Shaping an antibody against an acidic face of a DUF6406 protein

A surface crowded with glutamate and aspartate is hard to grip: its carboxylates need partners to replace the water they lose, while the nonpolar side chains among them need cover. Our target, a DUF6406 domain-containing protein from Saprospira, presents such a surface across its strands and loops. Every structure and binding outcome here is computed, not measured.

Target: MTKEYIIEQGVPAPLGSATVSAATVNAEMAVLLYFQEEQEFELEVGDEFEIQGKKYQLKSLHPDGKSRKFPYLVLIEVGQE

Starting antibody Fv, numbered sequentially along each chain: VH: QVQLTESGPGLVAPSQSLSITCTVSGFSLTSASVHWVRQPPGKGLEWLVVIKSKGRTTYNSALKSRLSISKDNSKSQVFLKMNSLQTDDTAMYYCARLRTSNYWGQGTTLTVSS VL: DIELTQSPATLSVTPGDSVSLSCRASQSIYKELHWYQQKSHESPRLLIKYSDQLASGIPSRFSGSGSGTDFTLSINSVETEDFGMYFCQQNRSGRPTFGGGTKLEIK

Predicted structure:
């Protein structure tokens, strides 16, 4: 059972206690900003990253704004430690 | 504190090859992309190539046949090679991080002259 | 590739004037537009990231706006240290491109 997180491009959103935003969402990749540490993650689908001891994976990219107001990406939490 | 430092040959004859090294500190090459950008004297900036944290590369399409990039993560070094140099390759060459974590080296000058 | 067109090529002003610099993209880049300052014999310095976010350490007289294809860098009350070159840069396609630059010079 995997929790999914939808992050819209340009919209700050919580990811646990972190605040993140998708600065870029296109057909090939995403850039996720982690505001508290001024970090960024350049991600392709399947790439994993860690924020505050939790691991996440970029599951999918949705650059087409026709079905939503903003491009968005989907993260899943993986590999709980 | 993040630093990038370019080192290269300075002067090279036409038709020869360029090899420039970017040495980084304050971050890991496994956590960031590194770009090469050049600037001919008195002119604008031209992006050349990126090597990404996982090793994937993308090249400027006009220069792709003459460029290669590689890195050694353990030595914190990125290597740029450019073949078949001509006088119009004379420029300042920078390595840089171009995202939110934006840092530029001081640049290294390449002069291509016969 | 995504082409960036900067205008004007040169902007002559007196210290204290407020100015706007334009960057236009050949296709939509949403907010993936960054602004750099470059003084003579120096590396580029990031001013504005993602169209409208002030970079760390940059004075608040600098601001940016725009989305899609049309972007503006504004300098409220130009100071003598602001003269130099200004470049826009996009990074939406994974293949960064730069505008040709605007020279900000003293009148």
């Amino acid at each position: 059972m995997t929790k999914e997180y939808i992050i819209e491009q340009g919209v700050p959103a919580p990811l646990g206690s972190a605040t993140v935003s998708a600065a870029t969402v296109n057909a090939e990749m995403a850039v996720l900003l982690y505001f508290q540490e001024e970090q960024e993650f350049e991600l392709e689908v399947g790439d994993e990253f860690e924020i505050q001891g939790k691991k996440y994976q970029l599951k999918s990219l949705h650059p087409d704004g026709k079905s939503r107001k903003f491009p968005y990406l989907v993260l899943i939490e993986v590999g709980q430690e | 504190q993040v630093q990038l430092t370019e080192s290269g040959p300075g002067l090279v004859a036409p038709s020869q090859s360029l090899s420039i090294t970017c040495t980084v500190s304050g971050f890991s090459l496994t956590s960031a992309s590194v770009h090469w950008v050049r600037q001919p004297p008195g002119k604008g900036l031209e992006w050349l190539v990126v090597i990404k944290s996982k090793g994937r590369t993308t090249y400027n399409s006009a220069l792709k046949s003459r460029l290669s990039i590689s890195k050694d993560n353990s030595k914190s070094q990125v290597f740029l090679k450019m073949n078949s140099l001509q006088t119009d390759d004379t420029a300042m060459y920078y390595c840089a991080r171009l995202r939110t974590s934006n840092y530029w080296g001081q640049g290294t000058t390449l002069t291509v002259s016969s | 590739d995504i082409e960036l067109t900067q205008s004007p090529a040169t902007l002559s002003v007196t210290p204290g004037d407020s100015v706007s610099l334009s960057c236009r993209a050949s296709q939509s880049i949403y907010k993936e537009l960054h602004w750099y300052q470059q003084k003579s014999h120096e590396s580029p310095r990031l001013l504005i990231k993602y169209s409208d976010q002030l970079a760390s350490g940059i004075p608040s007289r600098f601001s940016g706006s725009g989305s899609g294809t049309d972007f503006t860098l504004s300098i409220n009350s130009v100071e003598t240290e602001d003269f130099g070159m200004y470049f826009c840069q996009q990074n939406r396609s994974g293949r960064p491109t730069f505008g040709g630059g605007t020279k900000l010079e003293i009148k």

Initially, heavy-chain Lys52, Arg56 and Arg99 form salt bridges with target Glu42, Glu44 and Asp47, while the light chain meets target Gln9, Ala23 to Asn26, and Leu33.

We begin with light-chain Tyr30→Arg/Gly94→Ala. The CDR-L1 tyrosine rests against target Gln9, and the CDR-L3 glycine has no steady contact. The pair is predicted to bind worse. No reliable pose emerges, so the cause is unclear.

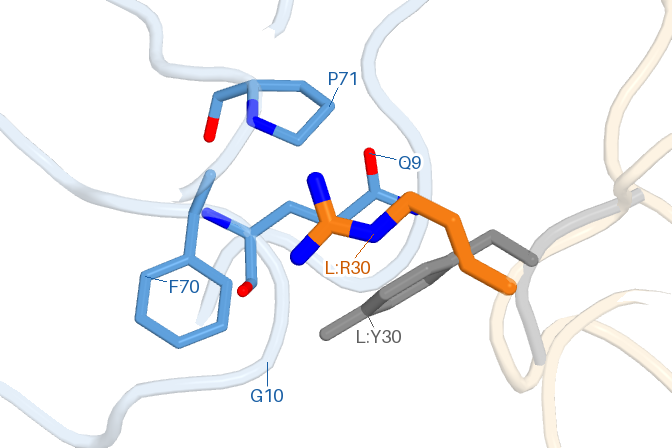
Light-chain Tyr30→Arg overlaid on the earlier pose near target Gln9 and Pro71, with the old side chain gray, the new orange and target residues blue. Here and below, any dashes link polar atoms that lie close in one sampled model; the description keeps to bonds found in a majority of the models.

Next, light-chain Tyr30→Arg alone replaces the ring beside target Gln9. It ranks lower, again without a dependable pose. Adding positive charge is evidently not enough, even against an acidic target.

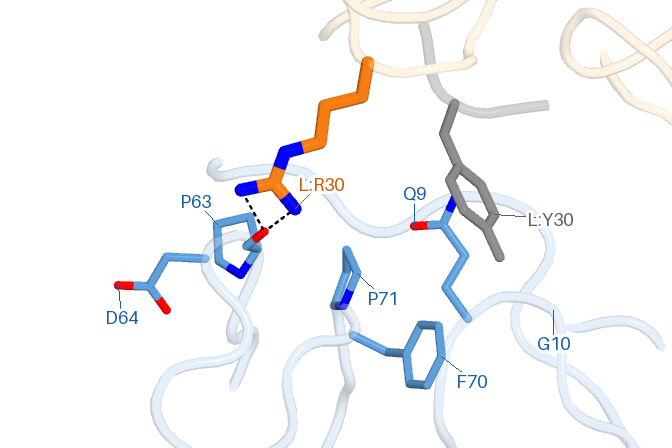
Light-chain Tyr30→Arg near target Gln9, Pro63, Phe70 and Pro71.

Heavy-chain Lys54→Arg then joins light-chain Tyr30→Gly/Glu32→Val/Asn91→Ser. Lys54 lies against target Asp47, Tyr30 against Gln9, and Glu32 hydrogen-bonds to target Gln9 and Thr24; Asn91 has no stable partner. The set is predicted to be very damaging. It cannot be placed confidently, though losing two CDR-L1 contact residues is a plausible cause.

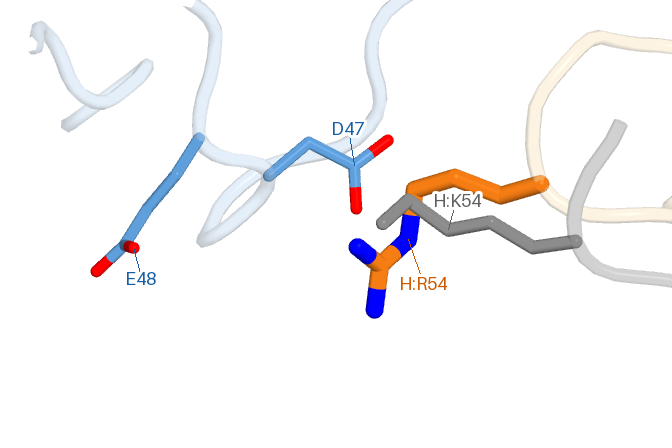
Heavy-chain Lys54→Arg near target Asp47 and Glu48.

Another step pairs heavy-chain Lys54→Arg, beside target Asp47, with light-chain Gly94→Thr, at a position still without contacts. This is predicted to be advantageous and becomes the current lead. Arg54 forms a salt bridge with target Asp47 and hydrogen-bonds to the backbone of Val45 and Gly46, while Thr94 meets target Glu28. Heavy-chain Lys52 also switches from target Glu44 to Glu28. Guanidinium can serve several acceptors at once, but either substitution could account for the gain.

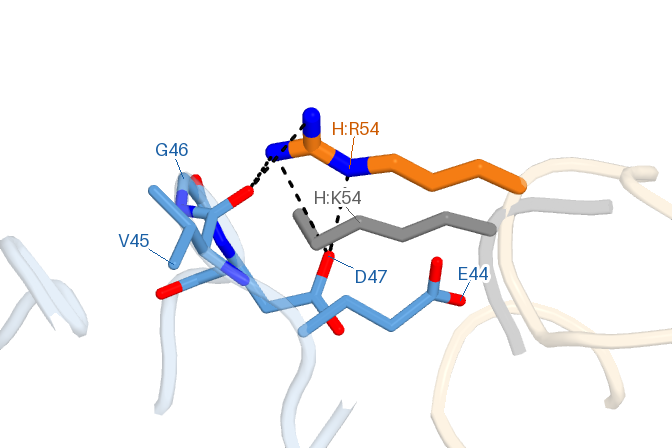
Heavy-chain Lys54→Arg with target Val45, Gly46 and Asp47.

Heavy-chain Arg99→Ser shortens a CDR-H3 residue now lying against target Met29 and Glu42. The variant ranks lower. Serine probably cannot cover that surface, although there is no trustworthy pose to check.

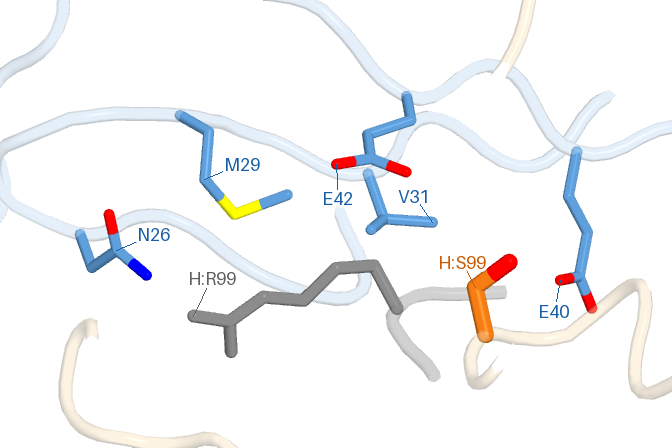
Heavy-chain Arg99→Ser overlaid on the earlier pose near target Met29 and Glu42.

Now heavy-chain Lys52→Arg comes with light-chain Lys31→Asn/Asn91→Thr/Arg92→Gln. Lys52 pairs with target Glu28, Lys31 has no steady contact, Asn91 hydrogen-bonds to target Thr24, and Arg92 to the target Val25 backbone. Predicted binding improves, and all four are carried forward. Arg52 keeps its salt bridge and adds packing against target Met29 and Glu44. Gln92 retains the backbone bonds to the target and gains a bond to Gln9, perhaps because an amide suits this neutral, polar patch. Thr91 only grazes the target and Asn31 stays free; individual contributions are unresolved.

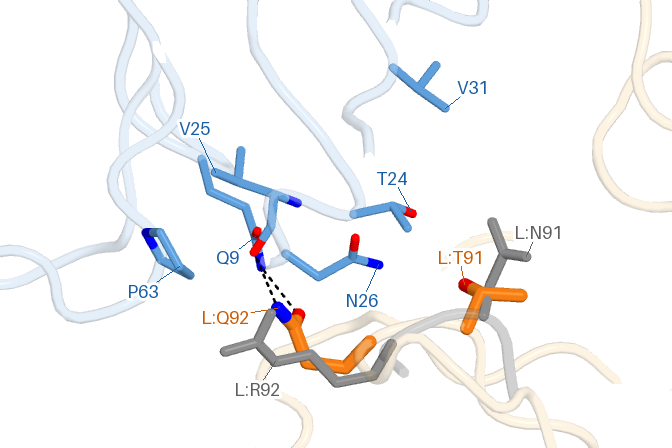
Light-chain Arg92→Gln/Asn91→Thr with target Gln9, Thr24, Val25 and Asn26.

Heavy-chain Ser33→Asn/Arg56→Gly/Leu98→Tyr is combined with light-chain Glu32→Lys. Ser33 hydrogen-bonds to target Glu42, Arg56 pairs with Glu44, and Glu32 bonds to target Thr24; Leu98 has no lasting contact. The design ranks far lower, with no convincing pose. Disturbing three polar contacts together, one by charge reversal, may explain it.

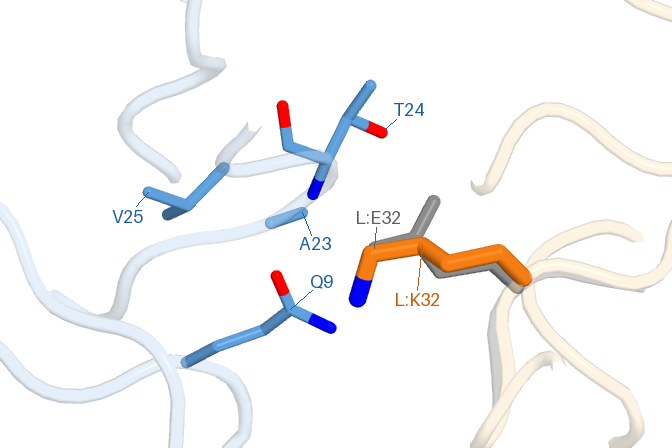
Light-chain Glu32→Lys overlaid on the earlier pose near target Gln9 and Thr24.

Light-chain Tyr30→Arg returns, with the tyrosine now against target Phe70 and Pro71. It is predicted to be damaging. Arg30 bonds to the target Val25 backbone, but the pose shifts and heavy-chain Arg52 loses target Glu28 and Met29. An aromatic ring probably fits this spot better than a flexible cation.

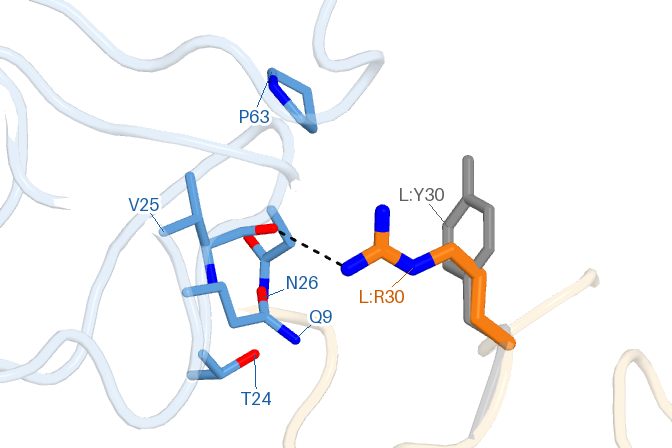
Light-chain Tyr30→Arg near target Gln9, Val25 and Asn26.

In heavy-chain Arg99→Asn/Thr100→Asn, the arginine being replaced contacts target Thr24, Val31 and Glu42, and the threonine hydrogen-bonds to Glu40. The pair is predicted to be tolerated, ranking about level, and the current lead stays. Asn99 merely brushes the target, while Asn100 reaches target Leu33. That contact might offset the losses, but the contacts do not fully explain the tie.

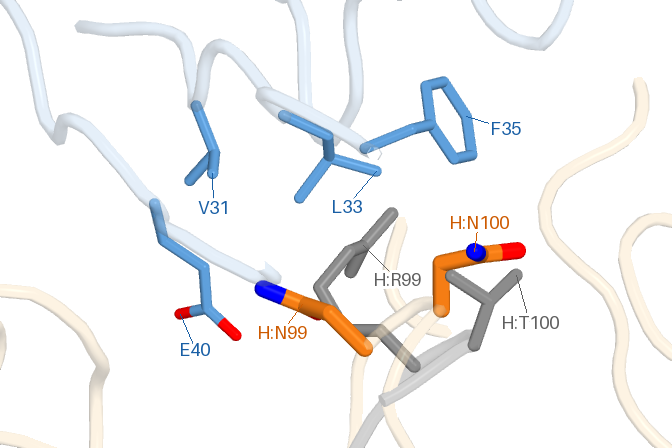
Heavy-chain Arg99→Asn/Thr100→Asn near target Val31, Leu33 and Glu40.

Heavy-chain Thr100→Met removes the hydroxyl that bonds to target Glu40. It is predicted to bind better and becomes the current lead. Met100 keeps the backbone bond to target Glu40 and lies across Leu33, Glu38 and Glu40. The pose shifts, bringing heavy-chain Arg52 onto target Glu42 and Arg54 to the Glu48 backbone. A long nonpolar side chain likely suits the leucine and the glutamates' aliphatic stems.

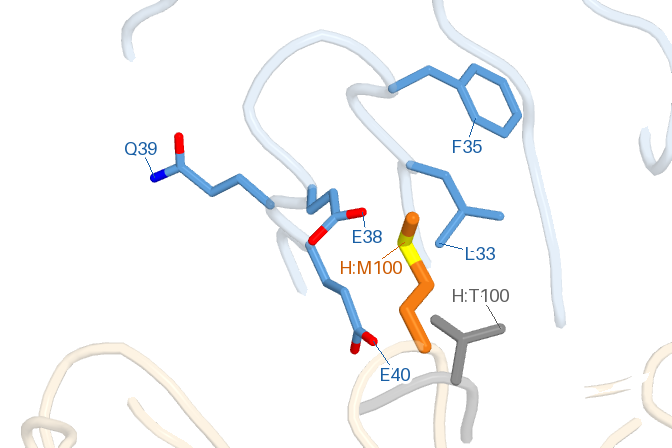
Heavy-chain Thr100→Met with target Leu33, Glu38 and Glu40.

Heavy-chain Arg54→Lys is next, with light-chain Glu32→Ala. Arg54 holds target Asp47 and the Glu48 backbone; Glu32 contacts target Gln9, Ala23 and the Thr24 backbone. Together they rank lower. Lys54 preserves the salt bridge but not the backbone bond, and Ala32 scarcely reaches the target. Either loss could be responsible.

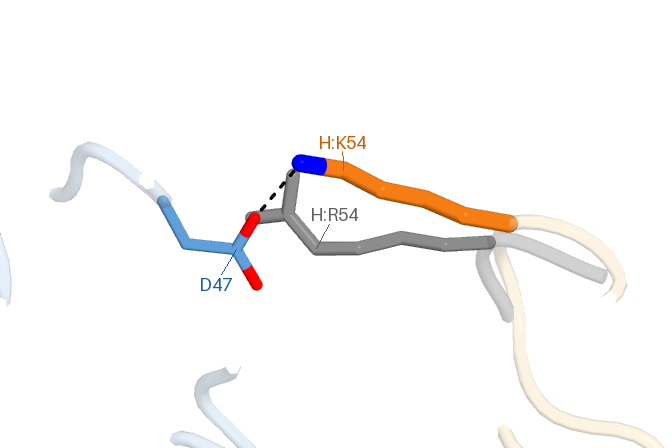
Heavy-chain Arg54→Lys beside target Asp47.

Heavy-chain Met100→Asn accompanies light-chain Tyr30→Ile/Thr91→His/Ser93→Tyr. Met100 covers target Leu33, Glu38 and Glu40, Tyr30 sits on Pro71, Thr91's backbone bonds to target Thr24, and Ser93 only skims the surface. Predicted binding is much worse. Asn100 retains just the backbone bond, Ile30 touches target Gln9 and Pro71, and His91 and Tyr93 add no contacts. Losing methionine's packing probably contributes, though nothing isolates it.

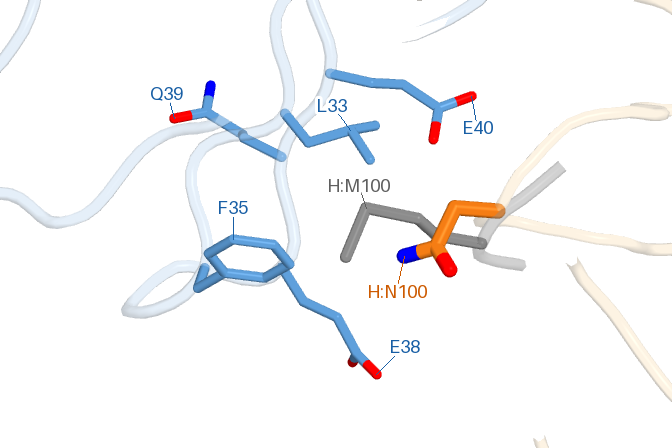
Heavy-chain Met100→Asn near target Leu33, Glu38 and Glu40.

Heavy-chain Met100→Gln with light-chain Tyr30→Arg alters the residues covering target Leu33 and Pro71, respectively. This combination ranks far lower. Gln100 touches target Ala23 and Leu33 but leaves Glu40, while Arg30 trades Pro71 for Asn26 and backbone bonds to target Val25 and Pro63. The new polar contacts seem not to repay the lost packing.

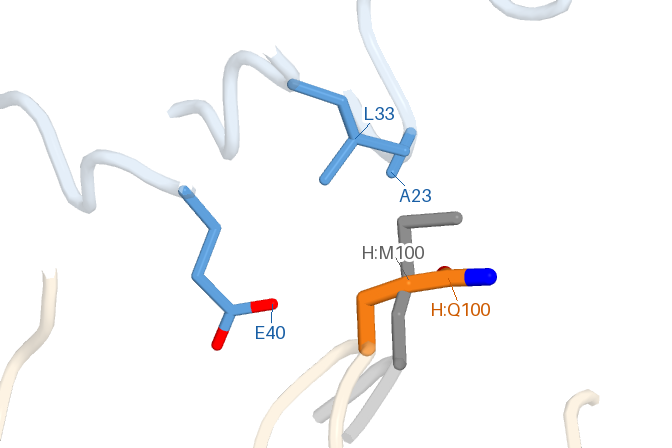
Heavy-chain Met100→Gln near target Ala23, Leu33 and Glu40.

Light-chain Tyr30→Arg is then made alone, replacing the ring on target Pro71. It is predicted to be strongly damaging. Arg30 settles against target Gln9, and heavy-chain Arg52, Arg54 and Arg99 each lose a contact, suggesting that tyrosine helps seat the whole antibody. The preceding drop therefore cannot be pinned on Gln100.

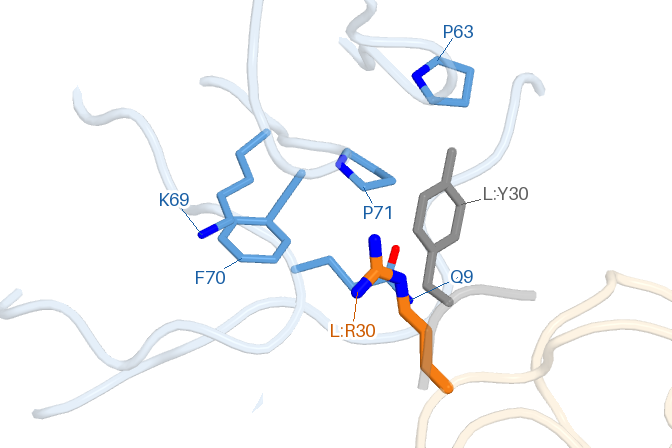
Light-chain Tyr30→Arg near target Gln9, Phe70 and Pro71.

Light-chain Thr94→Ala trims a residue that hydrogen-bonds to target Asn26 and Glu28 and touches Met29. The variant is predicted to bind worse. Ala94 only rests against target Glu28, suggesting that this loop rewards threonine's hydroxyl and extra bulk.

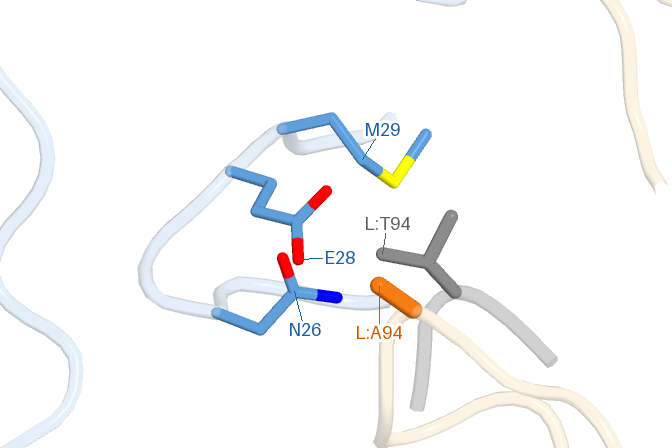
Light-chain Thr94→Ala with target Asn26, Glu28 and Met29.

Heavy-chain Arg99→Ser is revisited, with arginine now bonding to target Thr24 and lying across Val31 and Glu40. It ranks lower. Ser99 bonds to target Glu40, but the packing disappears, as do light-chain Thr94's hydrogen bonds. Reach may matter, although the tolerated asparagine pair shows that arginine is not always required.

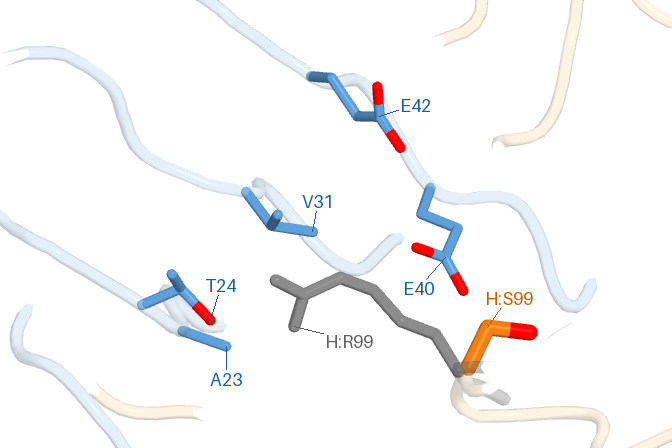
Heavy-chain Arg99→Ser near target Thr24, Val31 and Glu40.

The best design carries heavy-chain Lys52→Arg/Lys54→Arg/Thr100→Met and light-chain Lys31→Asn/Asn91→Thr/Arg92→Gln/Gly94→Thr. It ranks far above the start, with a confidently predicted interface.

Its sequence: VH: QVQLTESGPGLVAPSQSLSITCTVSGFSLTSASVHWVRQPPGKGLEWLVVIRSRGRTTYNSALKSRLSISKDNSKSQVFLKMNSLQTDDTAMYYCARLRMSNYWGQGTTLTVSS VL: DIELTQSPATLSVTPGDSVSLSCRASQSIYNELHWYQQKSHESPRLLIKYSDQLASGIPSRFSGSGSGTDFTLSINSVETEDFGMYFCQQTQSTRPTFGGGTKLEIK

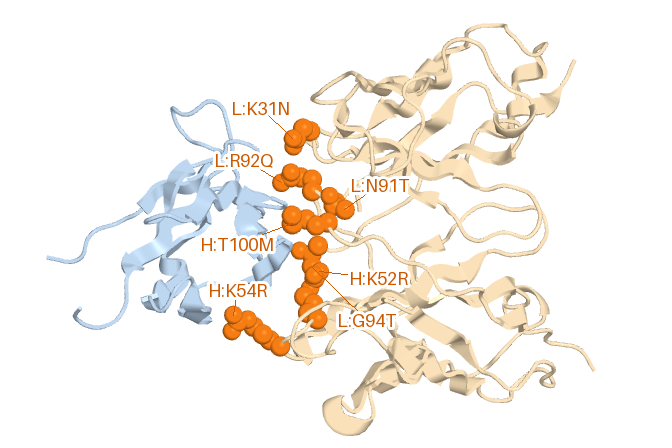
The final complex, with the target pale blue, the antibody pale orange and substituted side chains as orange spheres.

The predictions favor positive charge placed where it has partners: heavy-chain Arg52, Arg54 and Arg56 along target Glu42, Glu44 and Asp47, with Ser33 also bonding to Glu42. In CDR-H3 they favor long side chains, Arg99 over target Val31 and nonpolar Met100 over Leu33. On the light chain, they favor aromatic Tyr30 against target Pro71, Tyr50 against Ala23, and hydrogen-bonding Glu32, Gln92 and Thr94 along target Gln9 and Thr24 to Glu28. Support is firmest for Met100, Tyr30, Thr94 and Arg99, each tested by a single substitution. The changes to avoid are arginine at light-chain 30, alanine at light-chain 94 and serine at heavy-chain 99; replacing light-chain Glu32 also fares poorly, though only ever in combination.